# Editing a nanobody against a PadR family regulator

The target is a PadR family transcriptional regulator from Salisediminibacterium, possibly a single domain of it: MTRFQQGRHTSAFILLLLNDGPAYGGQLLSRLDDELPWNPIDSPSLYRTLKQLEEAGDVTSEWVQAGDDRPVKWYRLTETGRSTLQAFHEDIRLRAMNLRYFLDKYEQQKEDPE

The starting nanobody, numbered sequentially along its chain, is: QVQLQESGGGLEQPGGSLRLSCATSGVTGNINLVGWYRQAPGKQRELVATFVSGDRPFYADFVEGRFTISRDNAKNTVYLQMNGLRPEDTAVYYCHALIDDEETGGEVHYWGQGTQVTVSS

A model of the two together, with the target as the first chain:
């Protein structure tokens, strides 16, 4: 049983970041490292999830080559991806409400003179 | 192994109804999403409806109240009741689950084989 294994929400965070505009995998990974308080998402998980999101129609990708440089794969959120992001928003909102309750309850208990 | 098996597709008249079923098995992780996508010929796959946390349904805007997602957890089955069918609803409907399980290396998207829904024009 992996009850201490919390969901990484990899799909949700990728769609959230692409909602700001197109990006390639390296940019997404760098932003996750910079913006999350702690980032549980590693490079293999990121790229696996990007492939799965493209299969679902939530993102599209395009190879972009500048001159003789190695081409870079750019990802973009689709219309269905925006709908999926909304579903993730509702899911995560509900989860966050329960987690907030836990934290508030725990901190209240630490102040109990018992 | 996670397995998703759809049934209930078919041919229907405009304004008619169909009920799709998806039996799920082999789930050992946390289900983040479970529901339905569809793909019409020549188009990208698109979300139709899904359950999120708390058994709360989410519907894509184009559903416009015509479809209802439901589930029977004792039978591990998710349903899509489709009413007011239109020719534009013609597509292959896929059961979809997003499951987070460390034994599979984290979050994975799972798909059924699809069931054809055809609404005559």
């Amino acid at each position: 049983m992996t009850r201490f294994q919390q969901g990484r929400h990899t799909s949700a965070f990728i769609l959230l970041l692409l909602n700001d505009g197109p990006a390639y995998g390296g940019q997404l990974l760098s932003r996750l490292d910079d913006e999350l308080p702690w980032n549980p998402i590693d490079s293999p998980s990121l790229y696996r999830t990007l492939k799965q999101l493209e299969e679902a129609g939530d993102v599209t990708s395009e190879w972009v080559q500048a001159g003789d440089d190695r081409p870079v794969k750019w990802y973009r959120l689709t219309e269905t991806g925006r709908s999926t992001l909304q579903a993730f928003h509702e899911d995560i909102r509900l989860r966050a409400m329960n987690l907030r309750y836990f934290l508030d309850k725990y901190e209240q208990q630490k102040e109990d003179p018992e | 192994q996670v397995q998703l098996q759809e049934s209930g597709g078919g041919l229907e008249q405009p304004g008619g109804s169909l009920r799709l079923s998806c039996a799920t098995s082999g789930v050992t992780g946390n289900i983040n999403l479970v529901g339905w996508y569809r793909q019409a010929p020549g188009k990208q796959r698109e979300l139709v409806a899904t359950f999120v946390s708390g058994d709360r349904p989410f519907y894509a805007d184009f559903v416009e109240g015509r479809f209802t997602i439901s589930r029977d957890n004792a039978k591990n089955t998710v349903y899509l009741q489709m009413n007011g069918l239109r020719p534009e609803d013609t597509a292959v409907y896929y059961c979809h689950a997003l499951i987070d399980d460390e034994e599979t290396g984290g979050e994975v998207h799972y798909w059924g084989q699809g069931t054809q829904v055809t609404v005559s024009s």

All structures and binding effects described here are computed predictions, and none has been measured.

## Mutant 1: Phe58 to Ser, Leu98 to Ile, Asp100 to Thr

Problem: How do one CDR2 edit and two CDR3 edits affect the starting design, the first parent?

Solution: Computed binding goes down sharply. In the parent, Phe58 rests against target Gln86 and Ala87, Leu98 against target Phe88, and Asp100 hydrogen-bonds to the backbone of target Arg8. The mutant has no reliable placement, so its contacts are unknown. Losing the aromatic ring may matter, but no edit is tested alone.

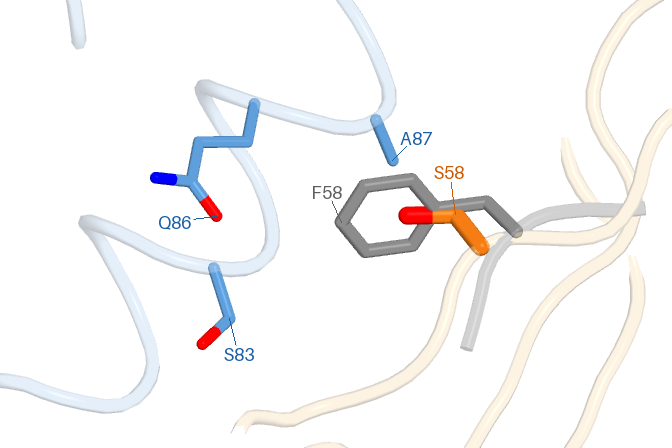
Phe58 to Ser beside target Ser83, Gln86 and Ala87, with the old side chain gray, the new one orange and target residues blue. Dashes in these pictures mark polar contacts in a single prediction; a bond that most other predictions lack is treated as absent in the text.

## Mutant 2: Arg56 to Tyr, Phe58 to Val, Glu107 to Ser

Problem: What follows when CDR2 loses a charge and trades the position of its ring, while CDR3 loses an acid?

Solution: The mutant is a far poorer predicted binder. The parent's Arg56 forms a salt bridge with target Glu90, and its Glu107 hydrogen-bonds to the side chain and backbone of target Ser11. Neutral replacements cannot keep the salt bridge, and serine may fall short of Ser11. With no trustworthy pose, these remain inferences.

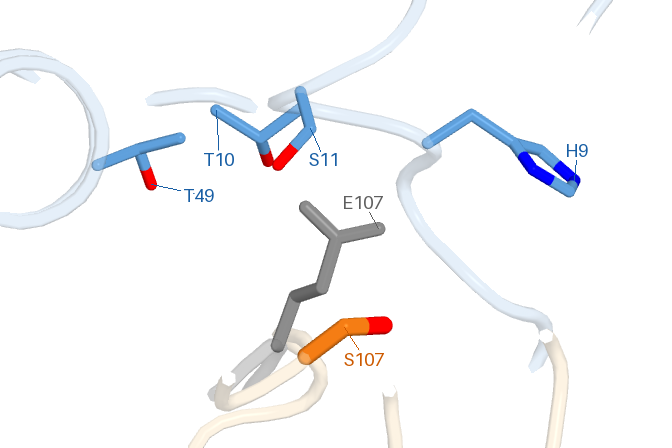
Glu107 to Ser, overlaid on the parent's pose, near target His9, Thr10, Ser11 and Thr49.

## Mutant 3: Ser53 to Lys, Arg56 to Thr, His109 to Leu

Problem: Does it help to move a positive charge within CDR2 and make a CDR3 position nonpolar?

Solution: These edits are computed to be strongly unfavorable, and no convincing complex emerges. The parent's Ser53 hydrogen-bonds to target Asp91 and Arg95, and His109 to target Ser11. Lysine could pair with Asp91 but might be repelled by Arg95, while leucine's side chain cannot hydrogen-bond.

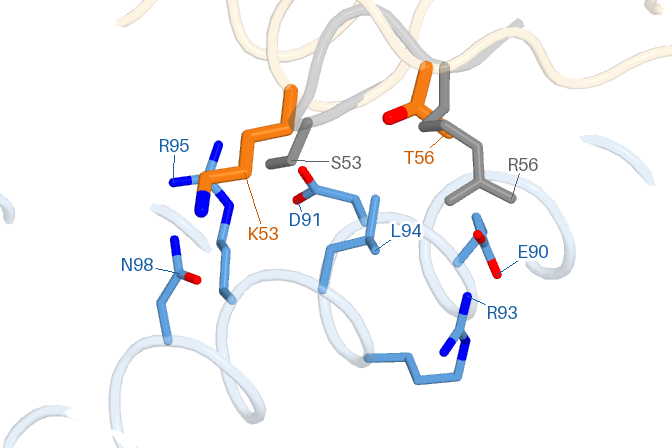
Ser53 to Lys and Arg56 to Thr near target Glu90, Asp91, Arg93, Leu94, Arg95 and Asn98.

## Mutant 4: Asn30 to Asp, Asn32 to Asp, His109 to Asp

Problem: What do two new acids in CDR1 and one in CDR3 do?

Solution: By the model, the mutant is much less likely to bind. In the parent, Asn30 has no steady partner, Asn32 hydrogen-bonds to target Arg95, and His109 lies against target Gln52. An acid near arginine looks attractive, but shedding water from three new charges may cost too much. The pose is too uncertain to tell.

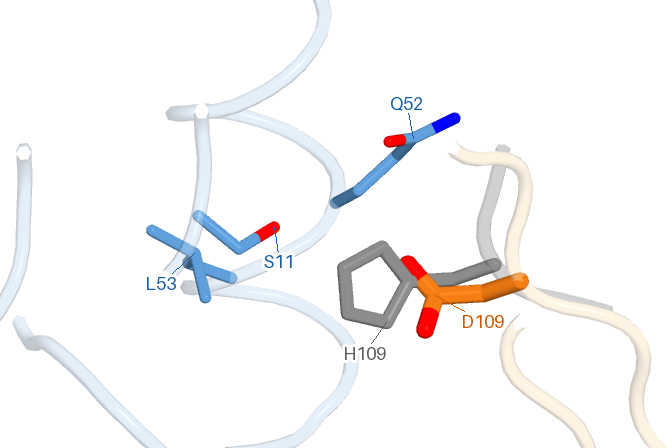
His109 to Asp near target Ser11, Gln52 and Leu53.

## Mutant 5: Val108 to Asn

Problem: How does an amide compare with a small hydrophobic side chain at this CDR3 position?

Solution: Computed binding goes up. Valine only grazes target Gln52, whereas asparagine hydrogen-bonds to it, and the backbone of binder Glu107 gains a bond to target Arg48. This lone edit earns the credit, probably because an amide complements these polar neighbors. The mutant becomes the parent.

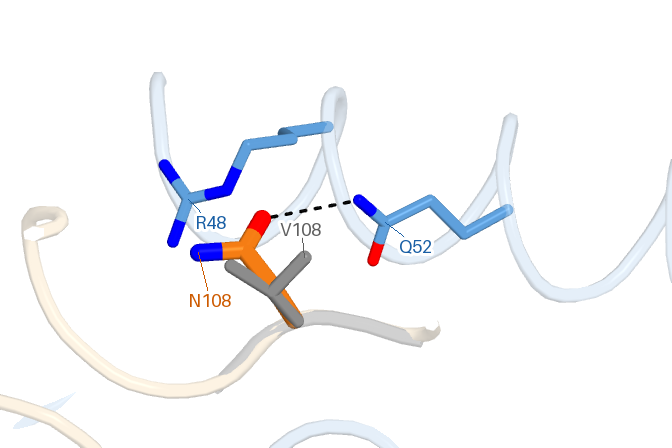
Val108 to Asn beside target Arg48 and Gln52.

## Mutant 6: Val34 to Met, Gly105 to Arg, Glu107 to Asp

Problem: What happens when CDR1 gains a methionine, and CDR3 an arginine and a shorter acid?

Solution: The combination is predicted to be beneficial. Gly105 offers only a backbone bond to target Arg48. Arg105 forms a salt bridge with target Asp42, bonds through its backbone to target Ser45, and lies against target Arg8 despite their like charges. Asp107 keeps the bonds to target Ser11 and adds one to the backbone of target Thr10. Position 34 makes no steady contact either way.

The salt bridge is a plausible contributor, though not isolated. All three edits pass into the new parent.

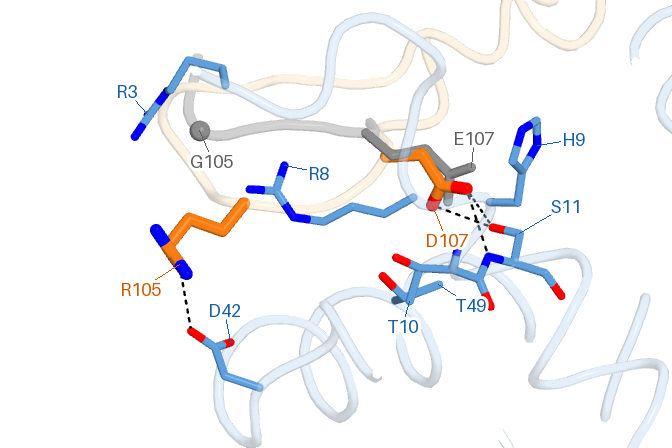
Glu107 to Asp and Gly105 to Arg among target Arg3, Arg8, His9, Thr10, Ser11, Asp42 and Thr49.

## Mutant 7: Leu33 to Gly, Ser53 to Gly, Phe58 to Ile

Problem: How does the parent respond to smaller residues in CDR1 and CDR2?

Solution: Computed binding falls steeply, with no dependable pose. The parent's Leu33 packs against target Phe88, and Ser53 and Phe58 sit along the same target helix. The glycines remove side-chain contacts and may loosen both loops, while isoleucine lacks the ring's broad face.

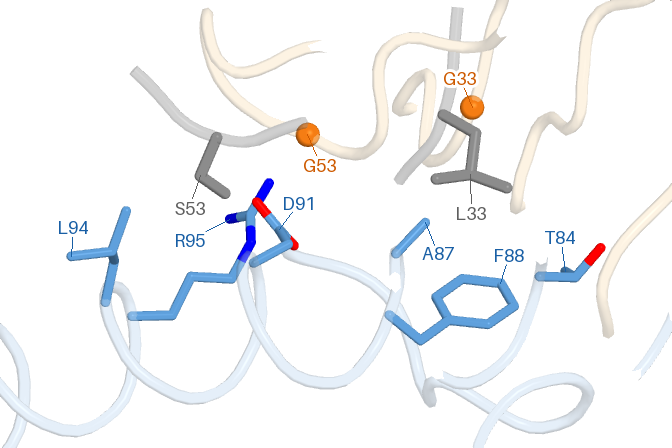
Ser53 to Gly and Leu33 to Gly near target Thr84, Ala87, Phe88, Asp91, Leu94 and Arg95.

## Mutant 8: Val52 to Lys

Problem: What does a positive charge do at this CDR2 position?

Solution: This edit alone is predicted to be highly deleterious. Valine nestles against target Ala87, Glu90 and Asp91, and the lysine mutant cannot be placed reliably. Despite the two nearby acids, the spot probably lacks room for a long, charged side chain.

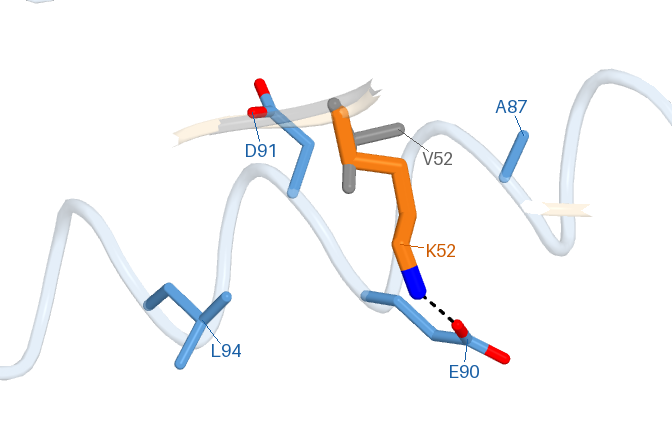
Val52 to Lys near target Ala87, Glu90, Asp91 and Leu94.

## Mutant 9: Ser53 to Tyr, Asp100 to Glu, Thr104 to Asn

Problem: What comes of a ring in CDR2, with a longer acid and an amide in CDR3?

Solution: The mutant is a better predicted binder. Tyr53 gives up serine's side-chain hydrogen bonds but keeps the backbone bond to target Asp91 and packs against target Leu94 and Arg95. Glu100 bonds to the backbone of target His9 as well as Arg8. Asn104 loses threonine's bonds to target Arg48.

The added packing and reach may outweigh the losses, though the credit is shared. This mutant takes over as the parent.

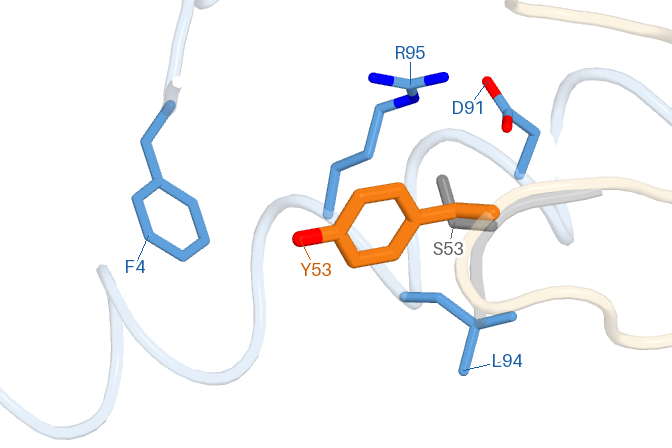
Ser53 to Tyr beside target Phe4, Asp91, Leu94 and Arg95.

## Mutant 10: Val52 to Ala, Leu98 to Ser, Arg105 to Gln

Problem: How does trimming one CDR2 and two CDR3 side chains work out?

Solution: The result is a far poorer predicted binder. Gln105 stays against target Arg8 but loses the salt bridge to target Asp42. Ala52 trades contact with target Ala87 for Glu90, and Ser98 still touches target Phe88, though with less nonpolar surface to offer. Binder Asn30 and Asn32 also lose their bonds to target Arg95, so the cost may be spread widely.

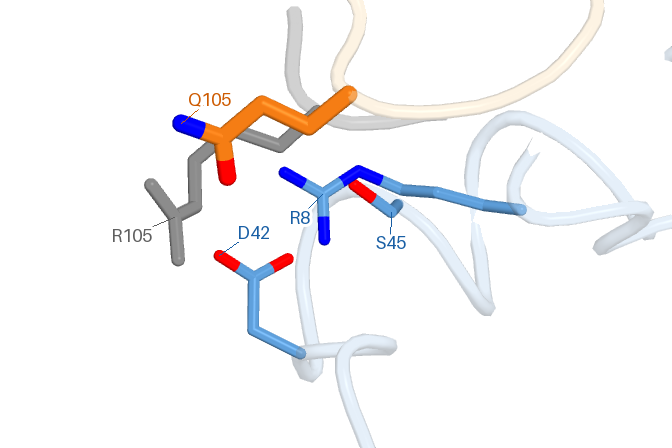
Arg105 to Gln near target Arg8, Asp42 and Ser45.

## Mutant 11: Phe58 to Trp, Asp101 to Thr, Asp107 to Thr

Problem: What is the effect of a larger CDR2 ring and two fewer CDR3 acids?

Solution: The set is computed to be very unfavorable and yields no credible pose. The parent's Asp101 only brushes target Arg8, but Asp107 bonds to the backbone of target Thr10 and Ser11. Threonine may be a poor substitute for a carboxylate there, and tryptophan may crowd target Gln86 and Ala87.

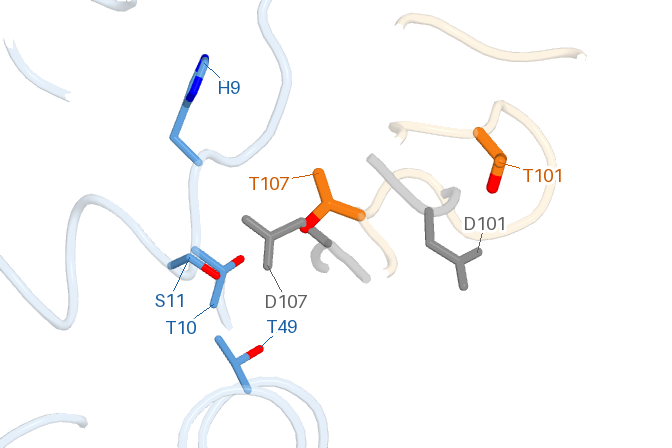
Asp107 to Thr and Asp101 to Thr, overlaid on the parent's pose, with target His9, Thr10, Ser11 and Thr49.

## Mutant 12: Thr50 to Pro, Leu98 to Ile, Arg105 to Asn

Problem: How does a CDR2 proline fare alongside two CDR3 edits?

Solution: The model makes this mutant much less likely to bind. Pro50 packs against target Ala87, which threonine only skims, and Ile98 touches target Ser11 as well as Phe88. However, Asn105 replaces the salt bridge to target Asp42 with hydrogen bonds to Asp42 and Arg8, and binder Asn30 and Asn32 release target Arg95. New contacts evidently need not make up for lost ones.

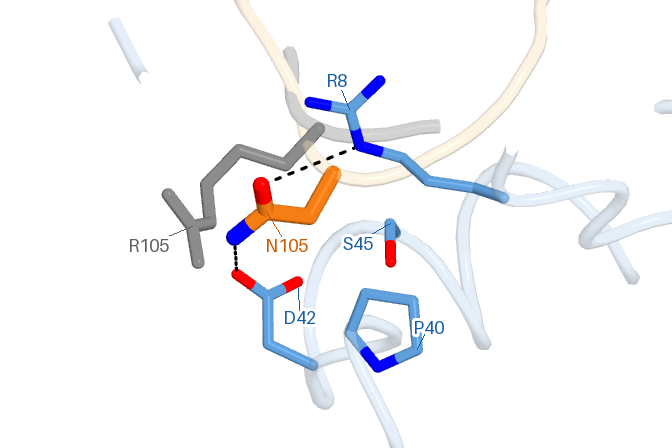
Arg105 to Asn near target Arg8, Pro40, Asp42 and Ser45.

## Mutant 13: Val52 to Glu

Problem: What does a negative charge do at this CDR2 position?

Solution: Computed binding drops sharply, and the placement becomes uncertain. The parent's valine sits against target Ala87 and Asp91, where glutamate would meet a like charge. Since lysine is also strongly unfavorable, the broader inference is that this spot needs something compact and uncharged.

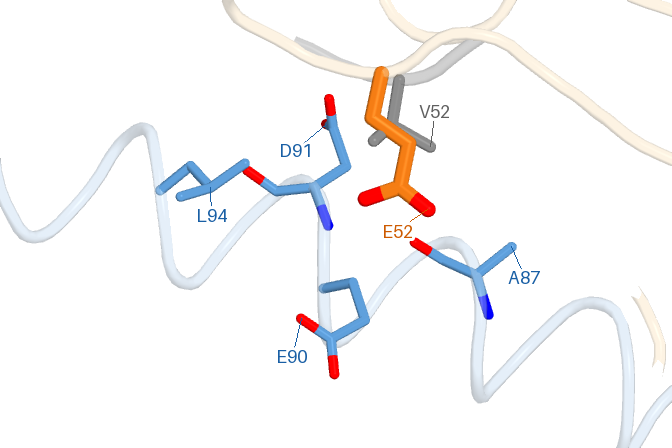
Val52 to Glu near target Ala87, Glu90, Asp91 and Leu94.

## Mutant 14: Thr50 to Gln, Tyr53 to Phe, Asp101 to Gly

Problem: What results from two CDR2 edits and a glycine in CDR3?

Solution: Together they are predicted to be strongly deleterious, leaving no reliable pose. The parent's contacts do not explain this: Thr50 and Asp101 hardly meet the target, and phenylalanine could in principle pack against target Leu94 and Arg95 as tyrosine does. Crowding or altered loop shape is possible.

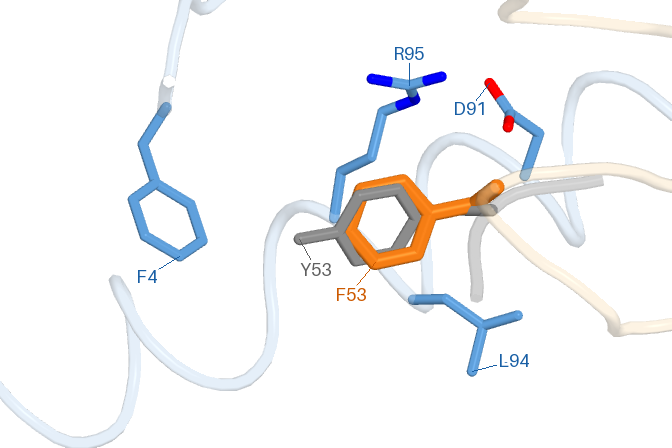
Tyr53 to Phe, overlaid on the parent's pose, near target Phe4, Asp91, Leu94 and Arg95.

## Mutant 15: Glu100 to Asp, Glu102 to Pro, Asn108 to Val

Problem: How does CDR3 respond to a proline and two restored starting residues?

Solution: The mutant is a poorer predicted binder. Asp100 no longer reaches the backbone of target His9. Pro102 exchanges a salt bridge with target Arg8 for a backbone bond to target Arg3. Val108 loses hydrogen bonds to target Arg48 and Gln52, consistent with the single edit in mutant 5.

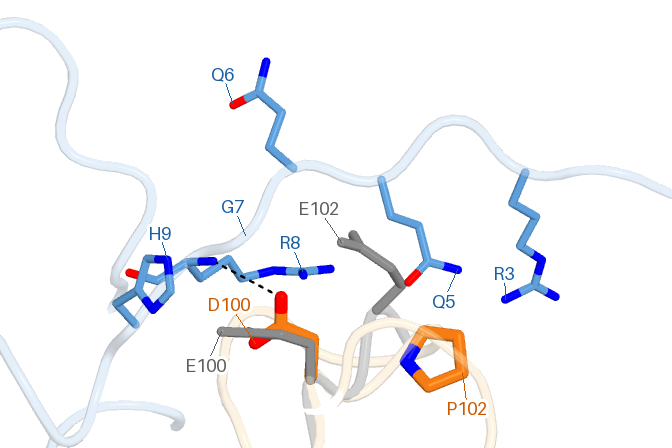
Glu100 to Asp and Glu102 to Pro near target Arg3, Gln5, Gln6, Gly7, Arg8 and His9.

## Mutant 16: Asn30 to Asp, Ile31 to Phe, Arg105 to Gly

Problem: What happens when two CDR1 edits accompany a return to glycine in CDR3?

Solution: Computed binding goes down a long way. Asp30 loses asparagine's bonds to target Gln5 and Arg95, and Phe31 loses isoleucine's backbone bond to Arg95. Gly105 bonds to target Arg48 through its backbone but forfeits the salt bridge to target Asp42. Losses in both loops probably contribute.

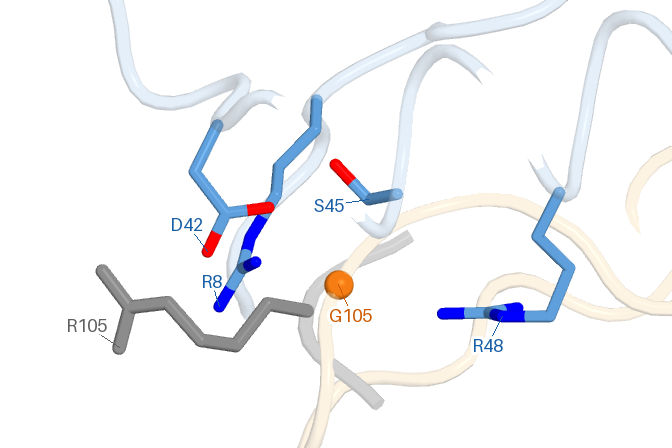
Arg105 to Gly near target Arg8, Asp42, Ser45 and Arg48.

## What this target wants from a binder

Mutant 9 is the best design overall, a far better predicted binder than the start, with a confidently modelled interface. It carries Val34 to Met, Ser53 to Tyr, Asp100 to Glu, Thr104 to Asn, Gly105 to Arg, Glu107 to Asp and Val108 to Asn.

Its sequence is: QVQLQESGGGLEQPGGSLRLSCATSGVTGNINLMGWYRQAPGKQRELVATFVYGDRPFYADFVEGRFTISRDNAKNTVYLQMNGLRPEDTAVYYCHALIEDEENRGDNHYWGQGTQVTVSS

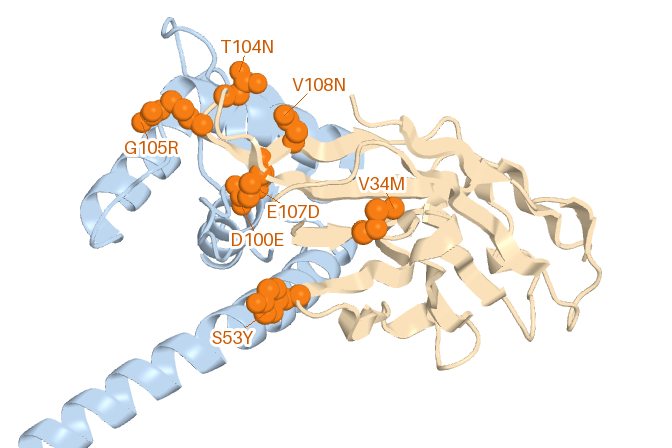
The final complex, with the target pale blue, the binder pale orange and side chains that differ from the start as orange spheres.

Along the target helix from Gln86 to Arg95, the predictions favor nonpolar packing from binder Leu33, Val52, Phe58 and Leu98, a tyrosine at 53, and CDR1 asparagines at 30 and 32 bonding to target Arg95. Framework Tyr37 and Trp111 cover target Ala56.

In CDR3, they favor polar side chains with the right reach. Binder Glu100 and Asp107 meet the target backbone from Arg8 to Ser11, Glu102 pairs with target Arg8, and Arg105 with target Asp42. Asn108 and His109 engage target Gln52.

The predictions argue against long, charged residues at binder position 52 and for an amide over valine at 108, the only positions edited alone. Less certainly, they discourage replacing Phe58, Leu98 or Arg105, or adding acids to CDR1, since these edits appear only in combinations, all computed to be unfavorable.